# Reshaping a helical minibinder against YwpF

YwpF is a protein from the Bacillaceae, and the chain used here may be a single domain of it. The binding site is a surface of β-strands and adjoining loops, where hydrophobic side chains lie among acidic and basic ones.

Target sequence: MKTFRLISLEIVEENGLKHIELVDGLIINKEDDQNTWLIEVYTTPTNFEFFEKALQSQQEFIVRAVISKEDNDPVSFHIKARSVRKLETNISIMLQGTLKRTSRKNYAELLLKDLMDKGFSGDTLLNEFKEKLKNKPYLTPPSNTSTFSEGSVGM

The starting design was a helical minibinder of 85 residues.

Starting sequence: DEEAEELEREFIKFARKIRRKDDDDDFDEKVAKLFEKLFAFLKRNFKNVDTKELEKTAKRAKRKNKNPLALVEFLSRILIIFLEQ

Predicted complex (target, then binder):
Amino acid sequence: MKTFRLISLEIVEENGLKHIELVDGLIINKEDDQNTWLIEVYTTPTNFEFFEKALQSQQEFIVRAVISKEDNDPVSFHIKARSVRKLETNISIMLQGTLKRTSRKNYAELLLKDLMDKGFSGDTLLNEFKEKLKNKPYLTPPSNTSTFSEGSVGM
Amino acid sequence: DEEAEELEREFIKFARKIRRKDDDDDFDEKVAKLFEKLFAFLKRNFKNVDTKELEKTAKRAKRKNKNPLALVEFLSRILIIFLEQ
């Protein structure tokens, strides 16, 4: 199990990126057979309701995390909330999930679908597409969550 | 387990003691003992604990957090991480 400093965290939403204020944070590679990652978010109590609701609904997220150094490229994860705990001053949120690996082809297709769903077209679509391709690794979820989001092999 | 619950209660109790500011004891020595208790607990109860990574993480936290309350909450956060894995 390896522990790293969490520098910043953003949640990927349909209408953009939600920046989560961090007082502190840790990111943990469990190094298990399932390649599980934990993201610990130590943040102000104002974030309690958002994450408590996400925990209760078992909401899945894609997040972008900057790890160890501020100038590192963001890394994407598929996660959901595991616990939300109030401490004496702040709250501690445990997120659990897996690293999101994206091929260049798959990422480009998802990005294009996302921009089209947001209503971009013509030159504005092209400009946004070029700009967001500079920021790999980056993945937005499909605008419509489906059972095929994982590209699942039949079990 | 009972030992984990006792340790968590000890961290919470100490955090409240610091928050009240009615104690002028040497905070550094007491916090260091709490770190030792946490690391001993983790080594006993979890297989393949990377003590070098834990020490690096603790050293970074001590540099970043001169606030004693934040350091004790850091201990609680580390304990929670291991209990929930």

None of these binders was made or assayed, so every structure and every effect on binding is a prediction.

At the start, binder helix 4 lay across the target's strands, helix 1 reached the loop bearing target E88, and helix 3 sat near target R5 and D24. Each candidate was built from the baseline, the best design up to that point, and compared with it. Its substitutions were carried forward only if it became the new baseline. Residues belong to the binder unless marked as the target's.

## The margins of the site

The first candidate was F74Y, at a helix 4 phenylalanine that only grazed target L26. Predicted binding was sharply reduced, and the binder could not be placed reliably on the target. Tyrosine adds just a hydroxyl, which may have been costly to bury in nonpolar surroundings, although the original light contact does little to explain so large an effect.

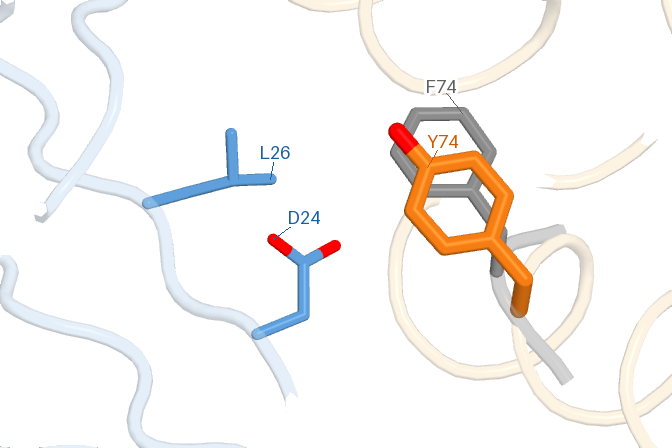
F74Y near target D24 and L26, with the old side chain in gray, the new one in orange and target residues in blue. In every panel, a dashed line is a polar contact in that particular model; a bond that most other predictions lack is treated as absent in the text.

R19H replaced a helix 1 arginine that formed a salt bridge with target E88 and a hydrogen bond to its backbone. The substitution was computed to be highly unfavorable, leaving no credible complex. Histidine is shorter and mostly neutral, so it probably could not engage both parts of the glutamate as arginine had.

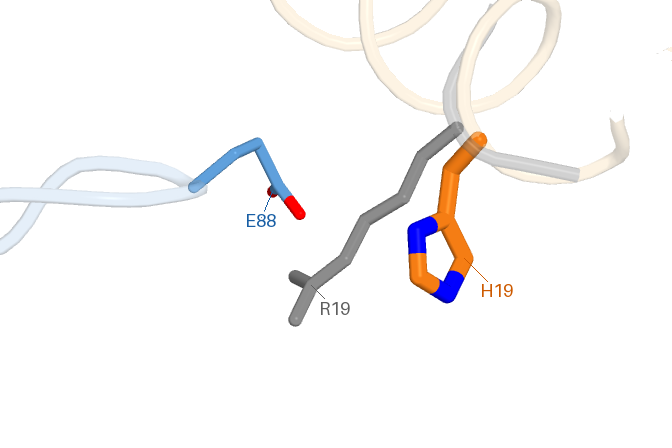
R19H beside target E88, with the variant overlaid on the earlier design's pose.

In E53Q+K64L+Q85L, the original E53 brushed target T3, K64 formed a salt bridge with target D24, and Q85 rested against target M1 and K30. This candidate was inferior by the score. Q53 settled against target T3 and L85 added target L38 to its neighbors, but L64 had no lasting contact. The lost charge pair may have outweighed the extra packing, though the three effects could not be separated.

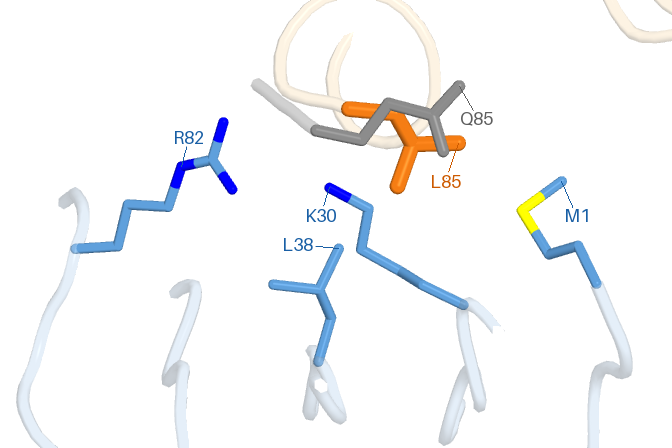
Q85L among target M1, K30, L38 and R82.

K64Y+I80V changed the same lysine along with an isoleucine that lay against target R85. Predicted binding was essentially unchanged, and the baseline stayed. Y64 touched and hydrogen-bonded to target D24, suggesting that a neutral donor could stand in for the salt bridge, while V80 still met target R85. Elsewhere, E53 and R60 gained hydrogen bonds to target T3, and E84 lost its salt bridge to target R85.

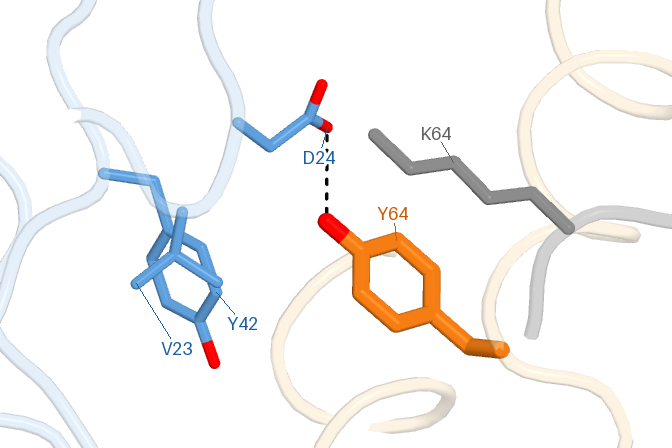
K64Y with target V23, D24 and Y42, the old binder overlaid on the new pose.

## Helix 4 across the strands

E73Y+R77Y+E84K altered three well-connected residues. E73 hydrogen-bonded to target Y42 and to the backbone of target E88 and T89, and R77 formed salt bridges with target D24 and E40. E84 touched target R82, hydrogen-bonded to target S83 and paired with target R85. The modelled interface deteriorated severely, and no dependable binding arrangement emerged. Two charges had been removed and a third reversed beside target arginines, any of which could have been damaging.

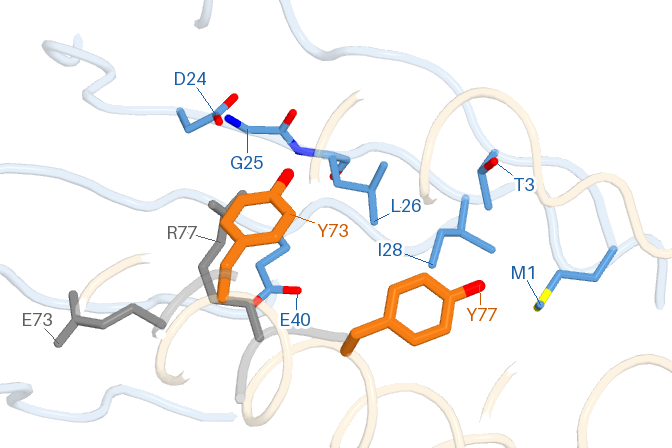
R77Y and E73Y, shown with target residues including D24, L26, I28 and E40.

The next candidate was D50V+L69R+E73H. D50 had faint contact with target M1, and L69 with target E88 and T89, beside the hydrogen bonds made by E73. It was expected to be a much weaker binder, and its position on the target was uncertain. A carboxylate is well suited to accepting hydrogen bonds from a loop backbone, so losing E73 was a plausible cause, though the bulky, charged R69 may have contributed.

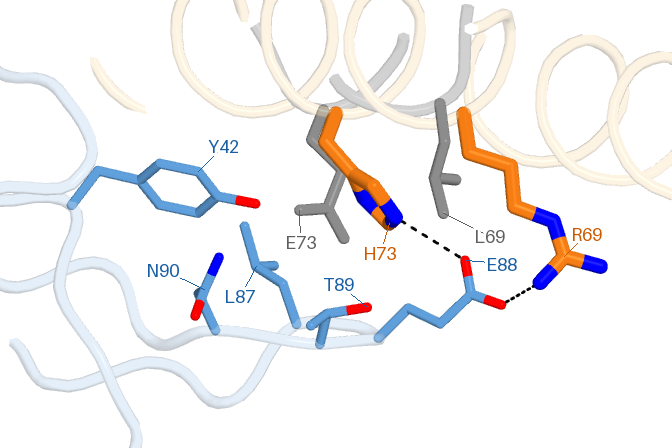
E73H and L69R beside target Y42 and the target loop from L87 to N90.

E73Y+R77S+F82Y again replaced the two charged residues flanking target Y42, together with a phenylalanine that touched target M1. The combination proved far inferior by the score and gave no trustworthy pose. Serine lacks the reach and charge to bridge target D24 and E40, and tyrosine probably fitted the loop less well than glutamate. The part played by F82Y remained unknown.

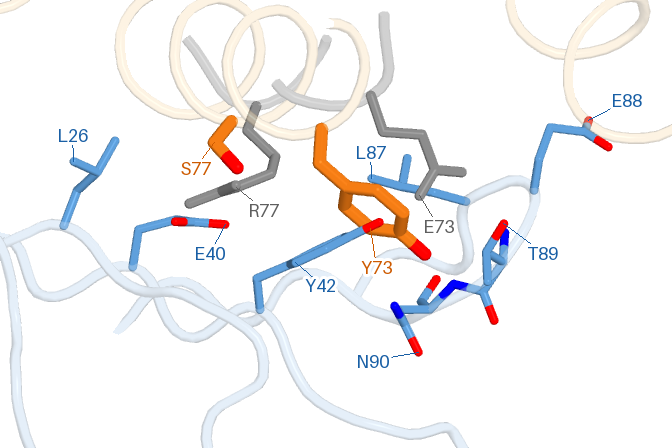
E73Y and R77S near target E40, Y42 and L87 to N90, with the variant overlaid on the earlier design's pose.

E84A, tested alone, trimmed the glutamate that contacted target R82, S83 and R85. Predicted binding improved, and this candidate became the baseline. A84 kept the backbone hydrogen bond and packing with target R82 and also touched target M94, while the bonds to target S83 and R85 disappeared. Exposed salt bridges often barely repay the cost of shedding water, and a small, helix-favoring residue may simply have fitted better.

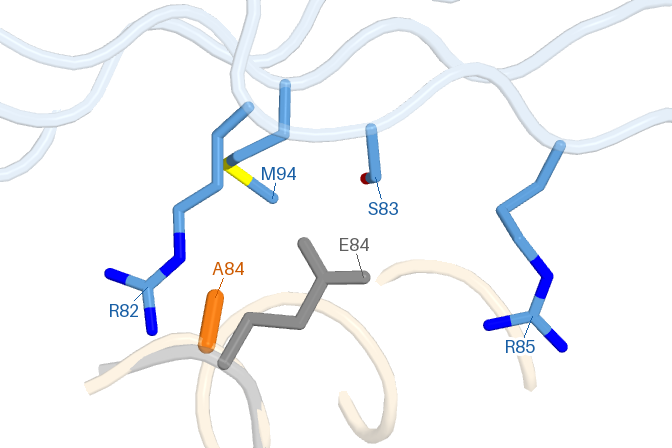
E84A with target R82, S83, R85 and M94.

I80D+A84W then changed the isoleucine against target R85 and the new alanine against target R82 and M94. These substitutions were computed to be very unfavorable, with no convincing placement of the binder. Tryptophan may have been too large for the space alanine occupied. Aspartate could also have carried a desolvation or helix penalty despite the nearby arginine.

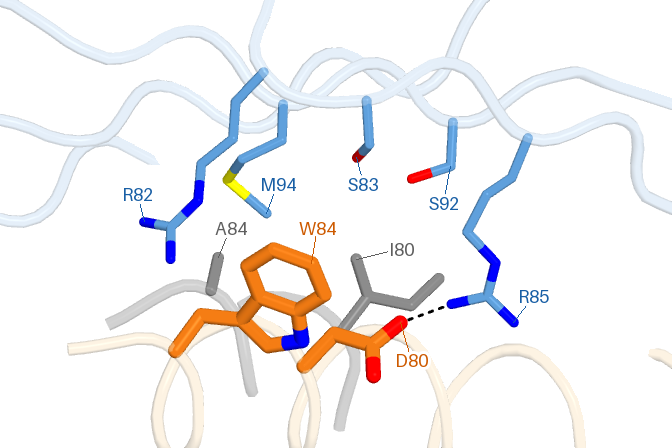
A84W and I80D with target R82, S83, R85, S92 and M94.

## The target's E88 loop and the flanking helices

R16H+F74V replaced an arginine that lay along target E88 in a salt bridge, and the phenylalanine that in this baseline rested on target L26. Predicted binding was reduced. Neither new residue held a consistent contact, and K64 lost its bridge to target D24, although E53 gained packing from target T3 to R5. Both replacements were probably too short to reach their former partners.

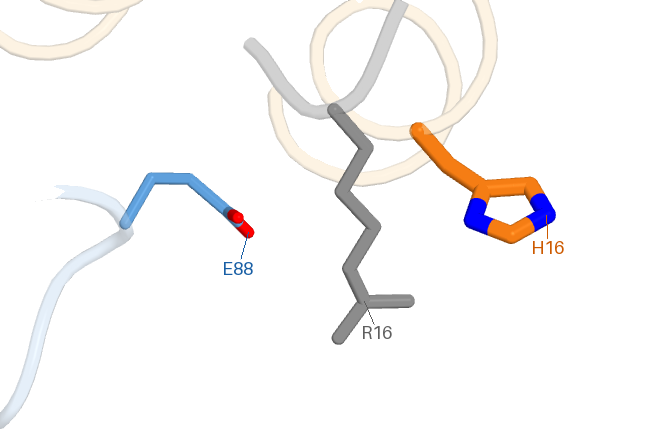
R16H beside target E88.

E53D shortened a helix 3 glutamate that now touched G154, near the target's C-terminus. The candidate was about level with the baseline by the score and was not kept. D53 only skimmed target T3, suggesting that the contact with the target's tail mattered little.

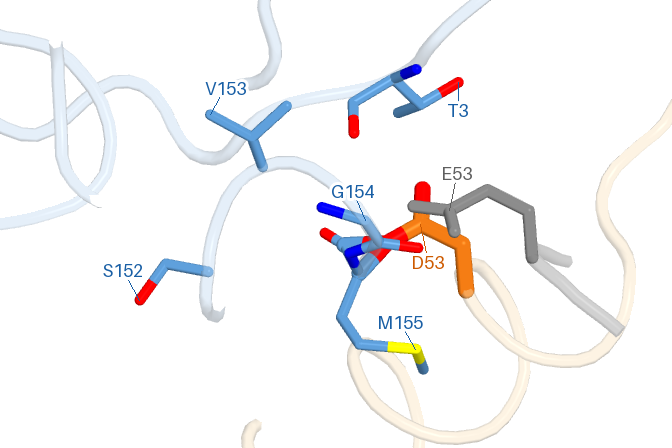
E53D with target T3 and the target segment from S152 to M155.

A15L+R19K+I80N involved an alanine just touching target E88, the arginine bound to that glutamate's side chain and backbone, and the isoleucine against target R85. The modelled interface deteriorated greatly, and the binder shifted. K19 kept the salt bridge but not the backbone hydrogen bond, L15 found no stable partner, and N80 still lay against target R85. R16 lost its hold on target E88, and E8 its bridge to target R85, while E53 gained packing from target T3 to R5. This pattern pointed to helix 1 loosening, without identifying one responsible substitution.

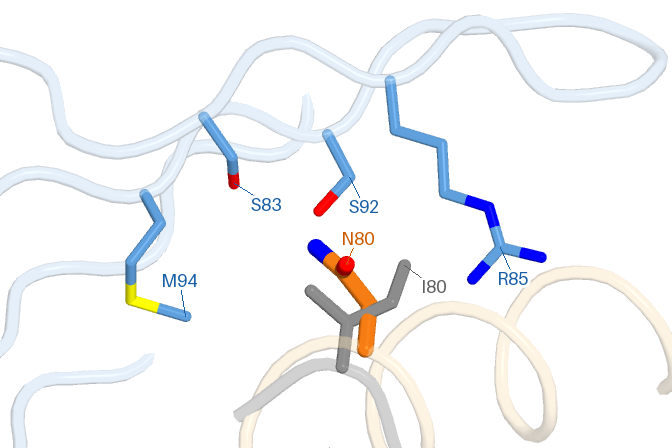
I80N with target S83, R85, S92 and M94.

In K56R+E73K+S76V, K56 had no regular partner, E73 bonded to target Y42 and the loop backbone, and S76 lightly touched target L87. A much weaker binder was expected from this set, for which no reliable complex was found. The charge reversal at 73 was the likeliest cause, since lysine cannot accept hydrogen bonds from backbone amides.

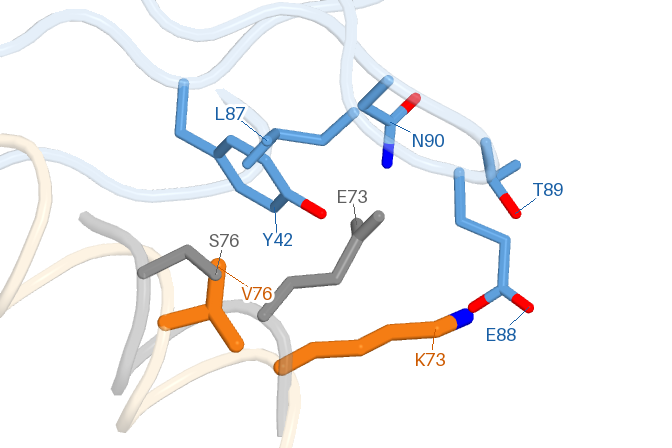
E73K and S76V beside target Y42 and the target loop from L87 to N90.

R16L+R60N+E73M removed the R16 salt bridge to target E88 and the E73 carboxylate, and changed R60, which had no persistent contact in this baseline. Predicted binding fell steeply, and the pose was unresolved. Leucine and methionine offer packing but little polar bonding, so the target loop had probably lost support from both sides.

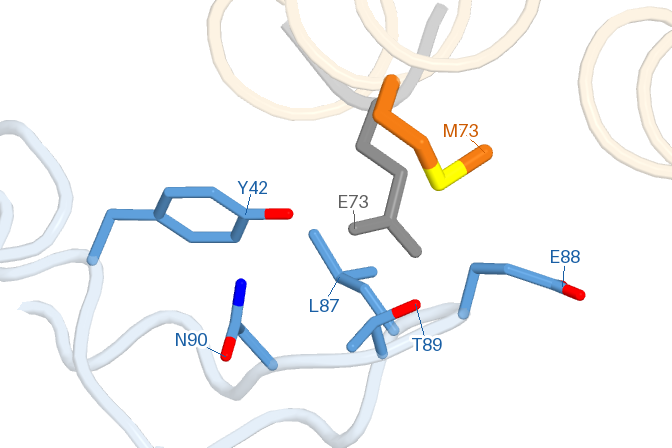
E73M beside target Y42 and the target loop from L87 to N90.

R16E+E53G reversed the charge facing target E88 and removed the side chain touching target G154. By the score, this candidate was inferior. E16 lost contact, plausibly through repulsion, and G53 made only glancing contact with target T3. The binder moved, bringing N48 and D50 to the target's N-terminal residues but breaking the R19 hydrogen bond to target E88 and the K64 bridge to target D24. Glycine may also have loosened helix 3.

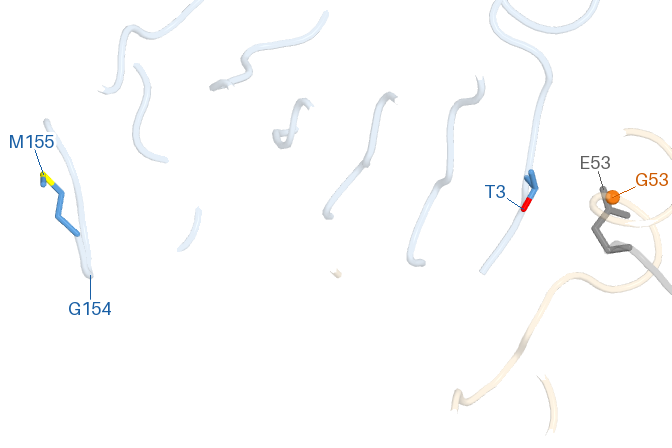
E53G with target T3, G154 and M155.

## Helix 3 and the rim of the interface

L54I+S76T changed a leucine with no sustained target contact and the serine that grazed target L87. The pair was computed to be favorable and joined E84A in the baseline. I54 still lacked a steady partner, and T76 remained at the fringe of target L87. However, T57 now met target L26, while K64 lost its bridge to target D24 and A84 its contact with target M94. The β-branched residues may have adjusted how the helices sat, but their own contacts did not explain the gain.

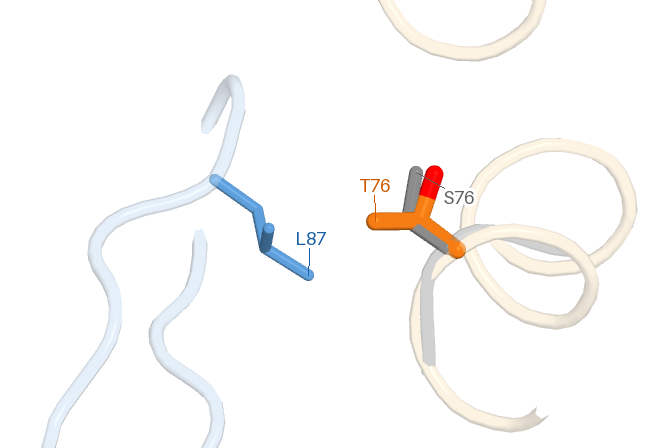
S76T beside target L87.

R16Y, on its own, replaced the arginine that both touched target E88 and paired with its charge. The result was expected to be a weaker binder. Y16 still lay against the glutamate but could form no salt bridge. Like the earlier candidates with histidine, leucine or glutamate here, this suggested that the position needed a positive charge.

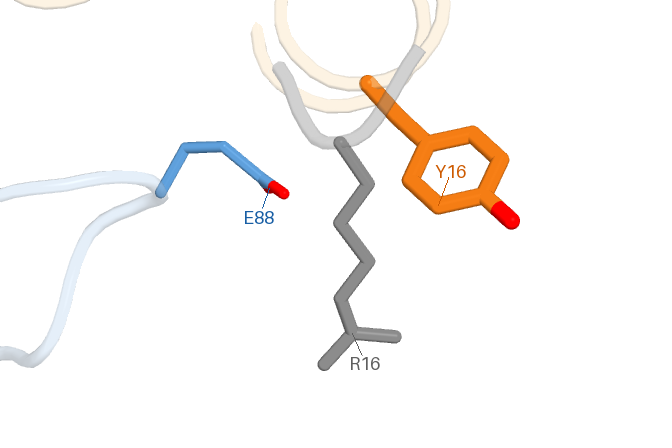
R16Y beside target E88.

N48D+T51V+I80N changed two helix 3 residues without steady target contacts and the isoleucine against target R85. The modelled interface improved, and all three substitutions were kept. D48 and V51 made no lasting contacts, and N80 stayed against target R85. D50 gained packing and a hydrogen bond to the backbone of target M1, and E53 reached target K2, while L69 left target E88. Helix 3 may have seated better against the target's N-terminus. No single substitution could be credited, but I80N was evidently tolerable in this setting.

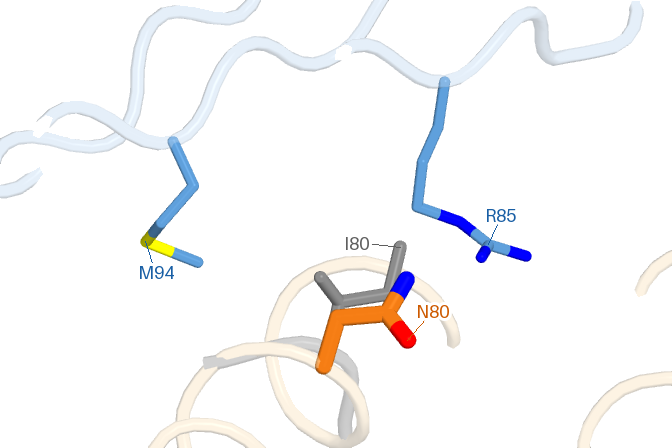
I80N with target R85 and M94.

## What the YwpF surface wants

That candidate was the best overall. It carried N48D, T51V, L54I, S76T, I80N and E84A, had a confidently modelled interface, and was expected to be a much stronger binder than the starting design.

Final sequence: DEEAEELEREFIKFARKIRRKDDDDDFDEKVAKLFEKLFAFLKRNFKDVDVKEIEKTAKRAKRKNKNPLALVEFLTRILNIFLAQ

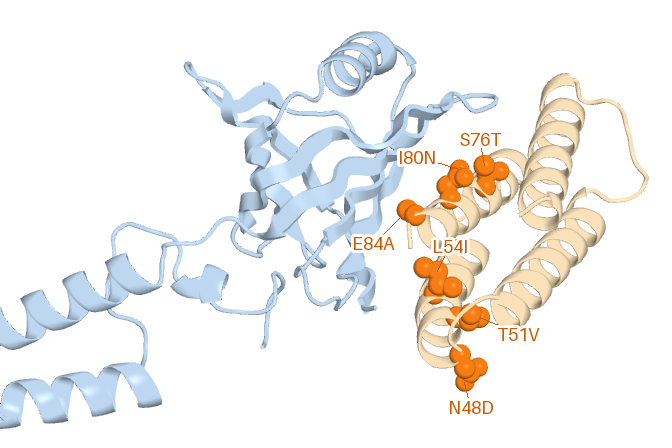
The final complex, with the target in pale blue, the binder in pale orange and side chains that differ from the start as orange spheres.

The predictions favored arginines at 16 and 19 to hold target E88, with R19 also reaching its backbone. They favored glutamate at 73 for target Y42 and the loop backbone, and arginine at 77 for target D24 and E40. Every candidate that replaced either of these last two was computed to be far worse, though always with other substitutions present.

Hydrophobic residues accompanied these polar anchors in the best model: I81 against target I28 and M94, F82 against target M1, and phenylalanine at 74, where both tyrosine and valine appeared in poorer candidates. A small residue was favored at 84, while 80 accommodated isoleucine, valine or asparagine beside target R85. Along helix 3, D50, E53 and T57 supplied hydrogen bonds to the target's N-terminal residues.

The predictions argued against neutralizing or reversing the anchoring charges, adding a hydroxyl at 74, and probably placing bulk at 84. They favored keeping the anchors intact and making modest changes around them.